# Substitutions in a minibinder against a Flavihumibacter lipocalin

The starting design is an 89-residue helical minibinder, modelled against a lipocalin family protein from Flavihumibacter. Every structure and binding outcome described here is computed, not measured.

Target sequence: MTQSMRLTLFGLCTILLTTVLSSCSKEGNNAPTKTELLTKQMWKIEKSGLDADKNGTIDLLDTWEACELDNTFLFKPDGSGVFDEGATKCSVTDPQSSEFTWIFKNNETILSGIIPALGFSGDANISALNDSTLEVYQDITIAGTPVRYIIRLKH

Starting binder sequence: EEEEEREEEHRESRVEVLRKLLEKFNKDDWYKALKSFADQRGLDTDDVEDLIDEYAEEMEDEDDPEEALELLIEFIRRLRIIAYRKHRQ

This is the structural model for those sequences.
Amino acid sequence: MTQSMRLTLFGLCTILLTTVLSSCSKEGNNAPTKTELLTKQMWKIEKSGLDADKNGTIDLLDTWEACELDNTFLFKPDGSGVFDEGATKCSVTDPQSSEFTWIFKNNETILSGIIPALGFSGDANISALNDSTLEVYQDITIAGTPVRYIIRLKH
Amino acid sequence: EEEEEREEEHRESRVEVLRKLLEKFNKDDWYKALKSFADQRGLDTDDVEDLIDEYAEEMEDEDDPEEALELLIEFIRRLRIIAYRKHRQ
Repeated sequence: MTQSMRLTLFGLCTILLTTVLSSCSKEGNNAPTKTELLTKQMWKIEKSGLDADKNGTIDLLDTWEACELDNTFLFKPDGSGVFDEGATKCSVTDPQSSEFTWIFKNNETILSGIIPALGFSGDANISALNDSTLEVYQDITIAGTPVRYIIRLKH
Repeated sequence: EEEEEREEEHRESRVEVLRKLLEKFNKDDWYKALKSFADQRGLDTDDVEDLIDEYAEEMEDEDDPEEALELLIEFIRRLRIIAYRKHRQ
């Protein structure tokens, strides 16, 4: 009884552990959704600038003030967001935080919103959204010649 | 060496297109283009008209495509500042 029970229990535990690990691995290997990637952590500006030939490379960097580099953008799943001035304000009279709005469009290929502190309102194309990077762009069309303004954010 | 020459050729092609625009556009053409960009970013022309007029005049006076890109990015930066302050009002 005791030796037979130990062998049976050991075998069942091995089979059950294998089955559970296989099930957990399958579920745990699913990629996060675009909403999860966007909303799970706040974002900060990394760089922005003009890409005049649309090769994906910023040809001329935009200038951000040092007091803007610690600003944070937190996207919330309900389509709202929080902009926070961080540790440094560019003006002492500015509120510490304010709200913004966003939505995905076109099968999550467009980020649309009213995000003045990031420098856009309306539709921006998403060129990257992963665990570390959010990159969007908007085109400026000058006499039929598009010039691309890229905004890249990091955690 | 061949990579450097090819990169230089591509860069010259980019700036040549913009140089031709700089030669053809007067102040009114630049005003319309800059206004269209501000509209695209959801800004009312009444809020940014002086800024648009200033940069349209500077763009008309500019012959160098690289300097014109610098003016454009400065315009974008100033639009951002105005939009941020307007939103907080």

The binder rests mainly on its second and fourth helices. Ala33 and Phe37 of helix 2, with Phe25 from a loop, cover the target's Ile140, Ile142 and Ala143. Helix 4 runs from the target's Leu50 and Leu60 onto a more acidic surface, where binder Arg80 pairs with target Asp62 and Glu68, and binder Tyr84 hydrogen bonds to target Glu85. The binder's Arg14 and Arg88 add salt bridges to target Asp59 and Asp94, respectively.

Each new design is built from, and compared with, the best so far, called the working design.

1. Does changing glutamine 40 to methionine weaken binding to the target? No, predicted binding is stronger. In helix 2, Gln40 hydrogen bonds to the backbone of target Asp139. Met40 instead lies against target Gln138 and Ile140, and its backbone bonds to that of target Ser121. Farther away, binder Arg85 gains a salt bridge with target Asp94. A flexible, nonpolar side chain probably suits the surface around Ile140 better than an amide does. Met40 joins the working design.

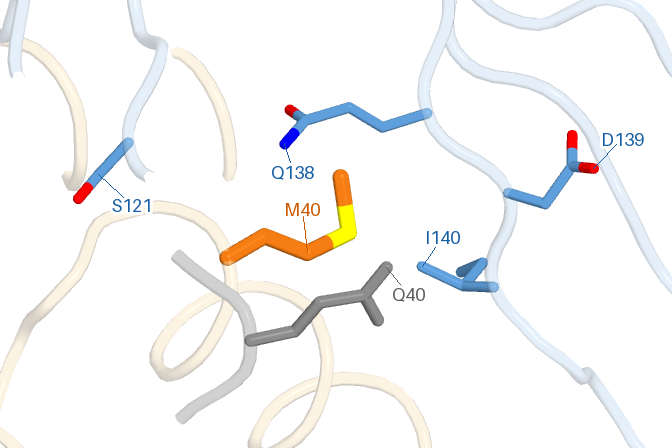
Glutamine 40 to methionine, with the old side chain in gray, the new one in orange, and target Ser121, Gln138, Asp139 and Ile140 in blue. Only one of the repeated predictions is pictured each time, with dashes for its possible hydrogen bonds; the description keeps to bonds found in a majority of the models.

2. Does substituting isoleucine 76 to phenylalanine improve binding? No, the prediction is a regression. Ile76, in helix 4, rests on target Tyr149, whereas Phe76 meets target Asp62. Binder Leu21, Ile73 and Arg77 also lose their packing against target Thr145, Asp62 and Thr63, respectively. The ring may be too bulky here, unsettling its neighbors. Ile76 stays.

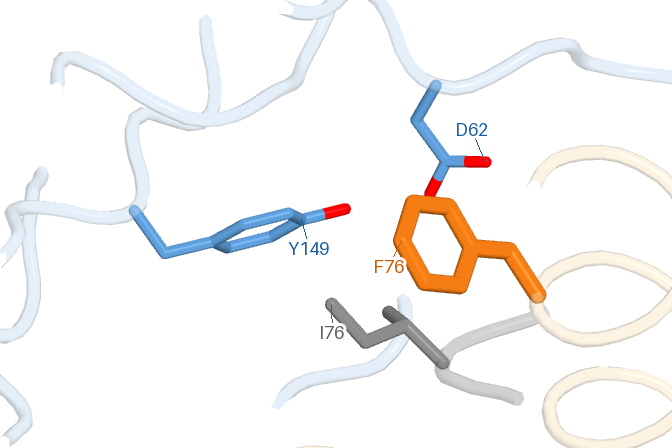
Isoleucine 76 to phenylalanine, with target Asp62 and Tyr149.

3. Is arginine 80 to threonine an improvement over the working design? No, it is a predicted step backward. Arg80 forms salt bridges with target Asp62 and Glu68, bonds to the backbone of Thr63, and lies against Trp64, Ala117 and Gly119. Thr80 only grazes the target. Binder Arg77 picks up the Thr63 and Glu68 interactions, but this apparently cannot replace a long, positive side chain at position 80. Arg80 is kept.

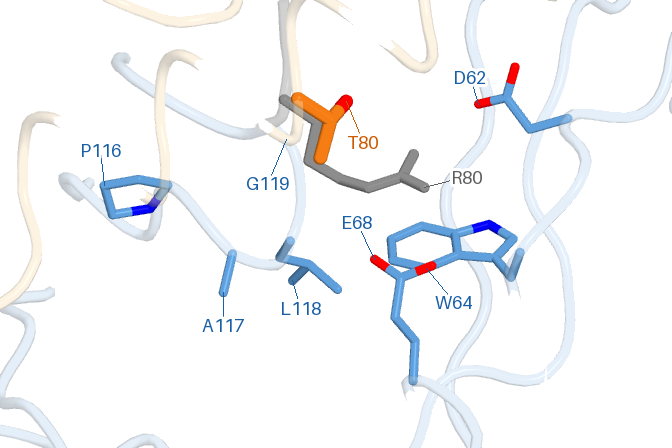
Arginine 80 to threonine, with target residues including Asp62, Trp64, Glu68 and Ala117.

4. Do leucine 22 to isoleucine, lysine 24 to glutamine and arginine 41 to phenylalanine make a weaker binder? No, a stronger one is predicted. Positions 22 and 24 have no lasting contact with the target before or after. In helix 2, Phe41 gives up the arginine's hydrogen bond to the backbone of target Gly119 but still sits against that residue. Binder Leu21 gains contact with target Ile142, while binder Arg80 loses Gly119. A flat ring may suit the exposed backbone at a glycine, though no single substitution can take the credit. All three are carried forward.

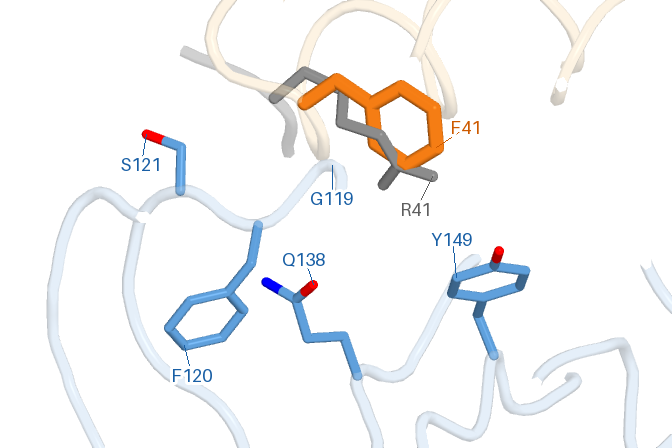
Arginine 41 to phenylalanine, with target Gly119, Phe120, Ser121, Gln138 and Tyr149.

5. Does combining phenylalanine 25 to tryptophan, alanine 33 to valine and phenylalanine 41 to proline improve binding? No, it brings a large predicted regression. Trp25 and Val33 keep their predecessors' contacts around target Ile142. Pro41 meets target Ile114 instead of Gly119, binder Met40 loses target Ser121 and Gln138, and binder Phe37 loses target Leu50. Proline lacks the backbone hydrogen that helical bonding needs, so distortion of helix 2 is plausible, although the two larger side chains could also contribute. None is kept.

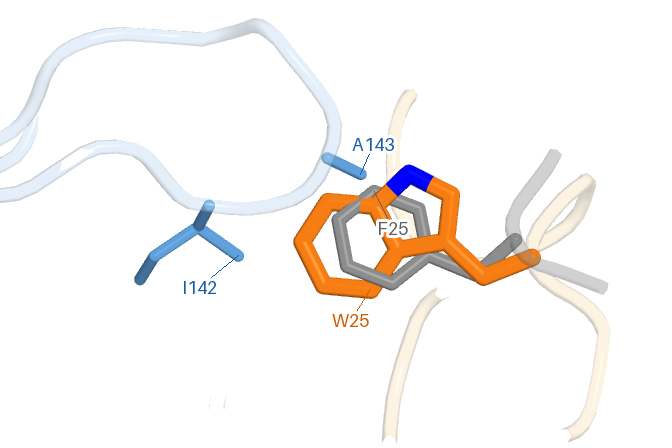
Phenylalanine 25 to tryptophan, with target Ile142 and Ala143.

6. Is the design with valine 17 to lysine, tyrosine 84 to phenylalanine and arginine 85 to asparagine better than the working design? No, its predicted binding is on par. In helix 1, Lys17 makes salt bridges with target Asp53 and Asp59, where valine has no consistent contact. In helix 4, Phe84 keeps target Phe83 and Ala117 but loses Pro116 and the hydrogen bond to Glu85, and Asn85 drops the bridge to target Asp94. Gains and losses may cancel, or each may matter little. The working design is unchanged.

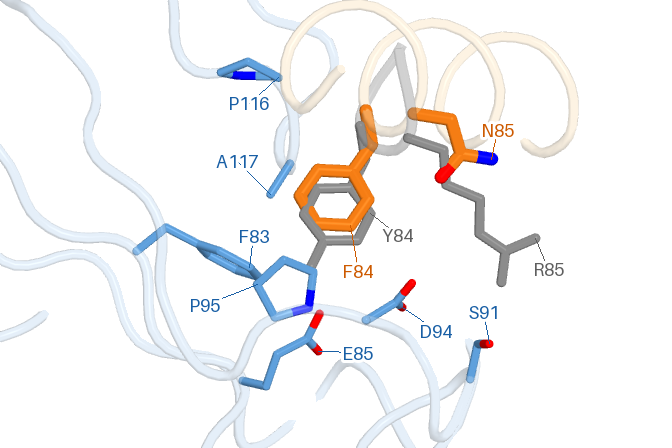
Tyrosine 84 to phenylalanine and arginine 85 to asparagine, with target residues including Phe83, Glu85, Asp94 and Ala117.

7. Does phenylalanine 25 to leucine weaken the binder? No, computed binding is about the same. Phe25 reaches from its loop to cover target Ile142 and Ala143, which the smaller leucine only brushes. Close aromatic packing therefore seems dispensable here. With nothing gained, Phe25 stays.

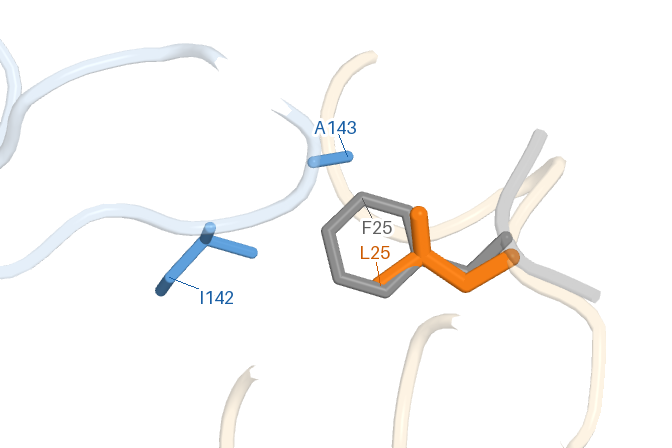
Phenylalanine 25 to leucine, with target Ile142 and Ala143.

8. Does arginine 14 to asparagine represent an improvement? No, modelled binding is neither better nor worse. Arg14, in helix 1, touches target Thr57 and forms a salt bridge with Asp59. Asn14 instead hydrogen bonds to target Asp51, Asp59 and the backbone of Asp53, while binder Met40 loses its backbone bond to target Ser121. This acidic stretch appears to accept a neutral hydrogen bond donor about as readily as a positive charge. Arg14 remains.

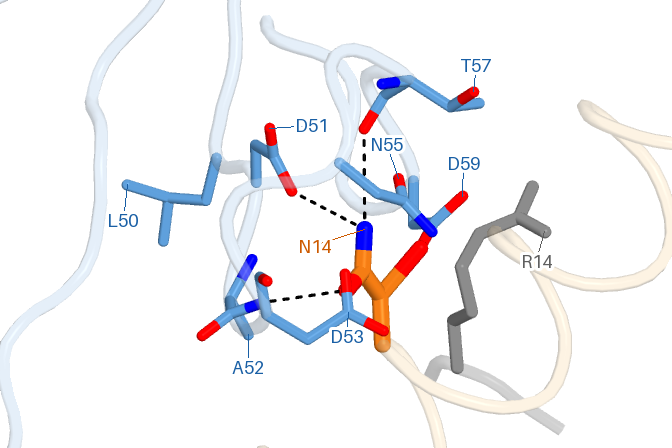
Arginine 14 to asparagine, with target residues including Asp51, Asp53, Thr57 and Asp59.

9. Is pairing leucine 72 to serine with alanine 83 to glycine an advance on the working design? No, it is predicted to be a long step backward. Both helix 4 positions only skim the target: residue 72 at Leu50 before and Leu60 after, and residue 83 at Pro116 throughout. Binder Arg80 loses target Leu118, but the contacts hardly explain so large a drop. Serine and glycine favor helices less than the residues they replace, so the binder's own fold may suffer. Both are discarded.

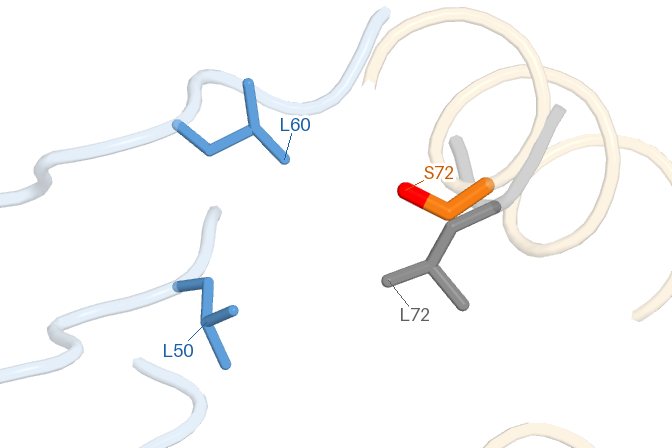
Leucine 72 to serine, with target Leu50 and Leu60.

10. Does tyrosine 84 to valine make this a weaker binder? No, predicted binding is essentially unchanged. Val84 keeps target Ala117 but loses Phe83, Pro116 and the hydrogen bond to Glu85. Elsewhere, binder His87 bonds to the backbone of target Glu99 and binder Ile73 reaches target Thr63, while binder Arg80 and Arg88 shed some packing. The tyrosine seems less important than its contacts suggest, perhaps because neighbors compensate. The working design retains Tyr84.

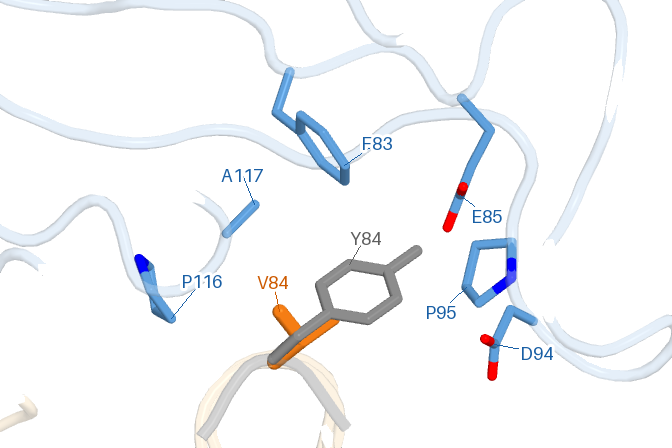
Tyrosine 84 to valine, with target residues including Phe83, Glu85, Pro116 and Ala117.

11. Does arginine 80 to alanine improve binding to the target? No, computed binding regresses. Ala80 makes only glancing contact with target Pro116, giving up the bridges to Asp62 and Glu68, the bond to Thr63, and the packing against Trp64, Ala117 and Leu118. Binder Arg77 leaves target Glu65 for Glu68 and Trp64. As with threonine, a neighbor seems unable to make up for a short side chain here. Arg80 stays.

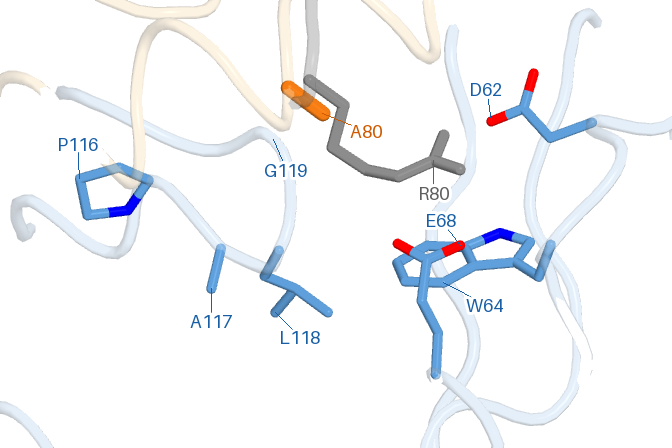
Arginine 80 to alanine, with target residues including Asp62, Trp64, Glu68 and Pro116.

12. Is the combination of phenylalanine 41 to tryptophan, arginine 80 to tyrosine and tyrosine 84 to lysine better than the working design? No, the prediction puts it far behind. Trp41 bonds to the backbone of target Gly119 and adds contact with Phe120, and Lys84 forms salt bridges with target Glu85 and Asp94. Tyr80 lies against target Trp64, Glu68 and Ala117, but has neither the arginine's salt bridges nor its bond to Thr63. That loss fits the earlier results at position 80, though the other substitutions may share the blame. None is adopted.

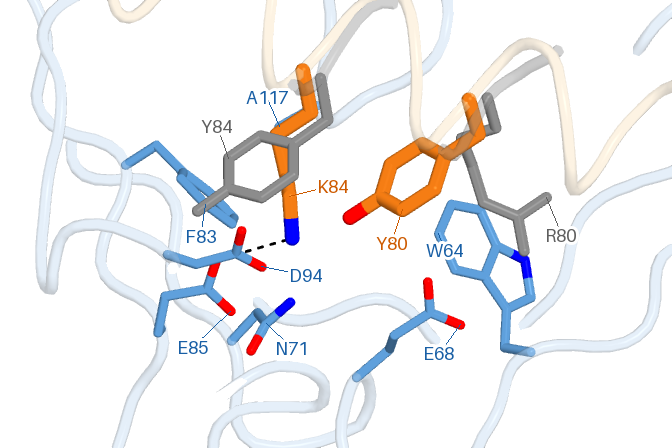
Arginine 80 to tyrosine and tyrosine 84 to lysine, with target residues including Trp64, Glu68, Glu85 and Asp94.

13. Does glycine 42 to glutamine weaken binding? No, binding is expected to stay about level. Gly42, in the loop after helix 2, scarcely reaches target Ser121. Gln42 rests against it and forms a hydrogen bond, but binder Met40 loses its backbone bond to the same serine. This looks like an even exchange, and Gly42 remains.

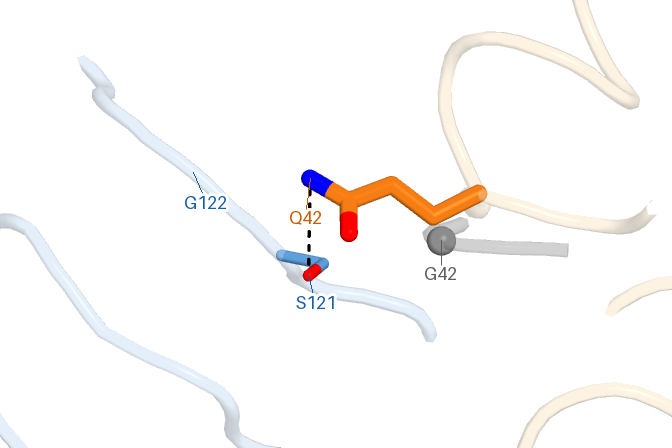
Glycine 42 to glutamine, with target Ser121 and Gly122.

14. Do aspartate 44 to serine and isoleucine 81 to lysine represent an improvement? Yes, predicted binding improves. Loop position 44 has no persistent target contact either way. In helix 4, Ile81 has none either, but Lys81 forms a salt bridge with target Glu65, replacing the one from binder Arg77. Binder Phe41 and Ile73 gain target Tyr149 and Thr63, respectively, while Met40 loses its bond to target Ser121. Both substitutions make the binder more positive, which may suit this acidic surface, and their effects cannot be separated. Both enter the working design.

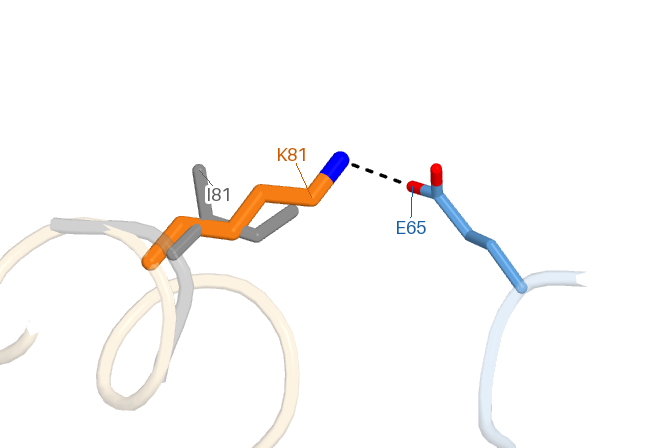
Isoleucine 81 to lysine, with target Glu65.

15. Is the design with glutamate 7 to methionine, leucine 18 to methionine and phenylalanine 37 to asparagine an improvement over the working design? No, it is a large step backward in predicted binding. Position 7 has no stable target contact in either form. Met18 loses the leucine's packing against target Ala52 and Leu60. Phe37 covers target Leu50, Ile140 and Ile142, whereas Asn37 only skims the target's Ile140 to Ile142. Losing nonpolar contact from both helix 1 and helix 2 is a likely cause. All three are dropped.

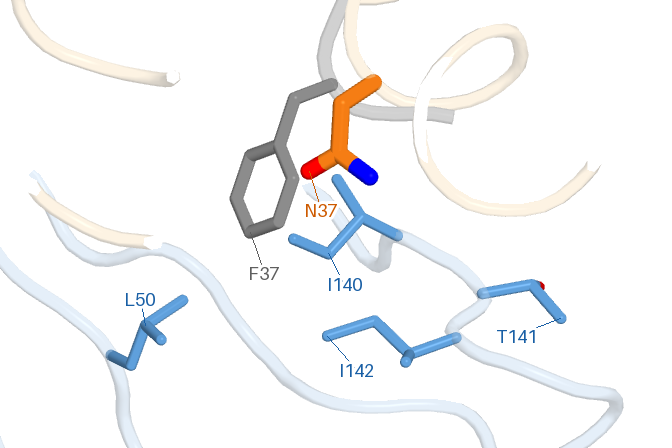
Phenylalanine 37 to asparagine, with target Leu50, Ile140, Thr141 and Ile142.

16. Does phenylalanine 37 to serine make a weaker binder? Yes, it is predicted to be weaker. Of the ring's three target partners, Ser37 keeps only a faint touch on Ile140. Binder Arg14, Leu18 and Leu21 also lose target Thr57, Leu60 and Ile142, respectively. This single substitution suggests that the patch needs a large nonpolar side chain, which may also help seat helix 1. Phe37 stays.

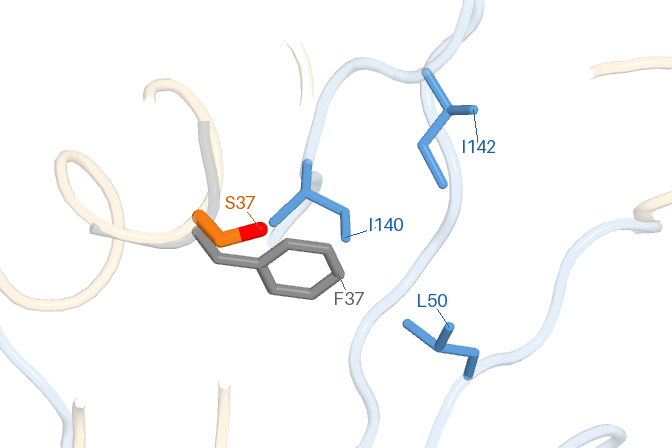
Phenylalanine 37 to serine, with target Leu50, Ile140 and Ile142.

The best design overall is design 14, with a confidently modelled interface and far better predicted binding than the start. It carries leucine 22 to isoleucine, lysine 24 to glutamine, glutamine 40 to methionine, arginine 41 to phenylalanine, aspartate 44 to serine and isoleucine 81 to lysine.

Final binder sequence: EEEEEREEEHRESRVEVLRKLIEQFNKDDWYKALKSFADMFGLSTDDVEDLIDEYAEEMEDEDDPEEALELLIEFIRRLRKIAYRKHRQ

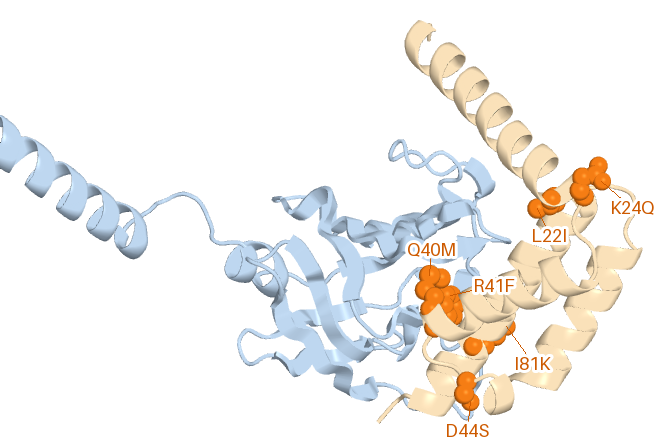
The final complex, with the target in pale blue, the binder in pale orange, and side chains that differ from the start as orange spheres.

Against this target, the predictions favor a nonpolar face on helix 2 and positive charge along helix 4. The clearest evidence supports a large hydrophobic residue at binder position 37 over target Leu50, Ile140 and Ile142, methionine at 40 beside target Ile140, isoleucine rather than phenylalanine at 76 against target Tyr149, and arginine at 80 by target Asp62 and Trp64. Phe41 against target Gly119 and Lys81 paired with target Glu65 also belong to favored designs, though neither is tested alone. Binder positions 14, 25, 42 and 84 each accept a different side chain with little predicted change.

The predictions disfavor replacing Arg80 or putting a small polar residue at 37. Less directly, they also argue against substitutions that may loosen a helix, such as proline at 41 or serine at 72 together with glycine at 83, even where those residues make little contact with the target.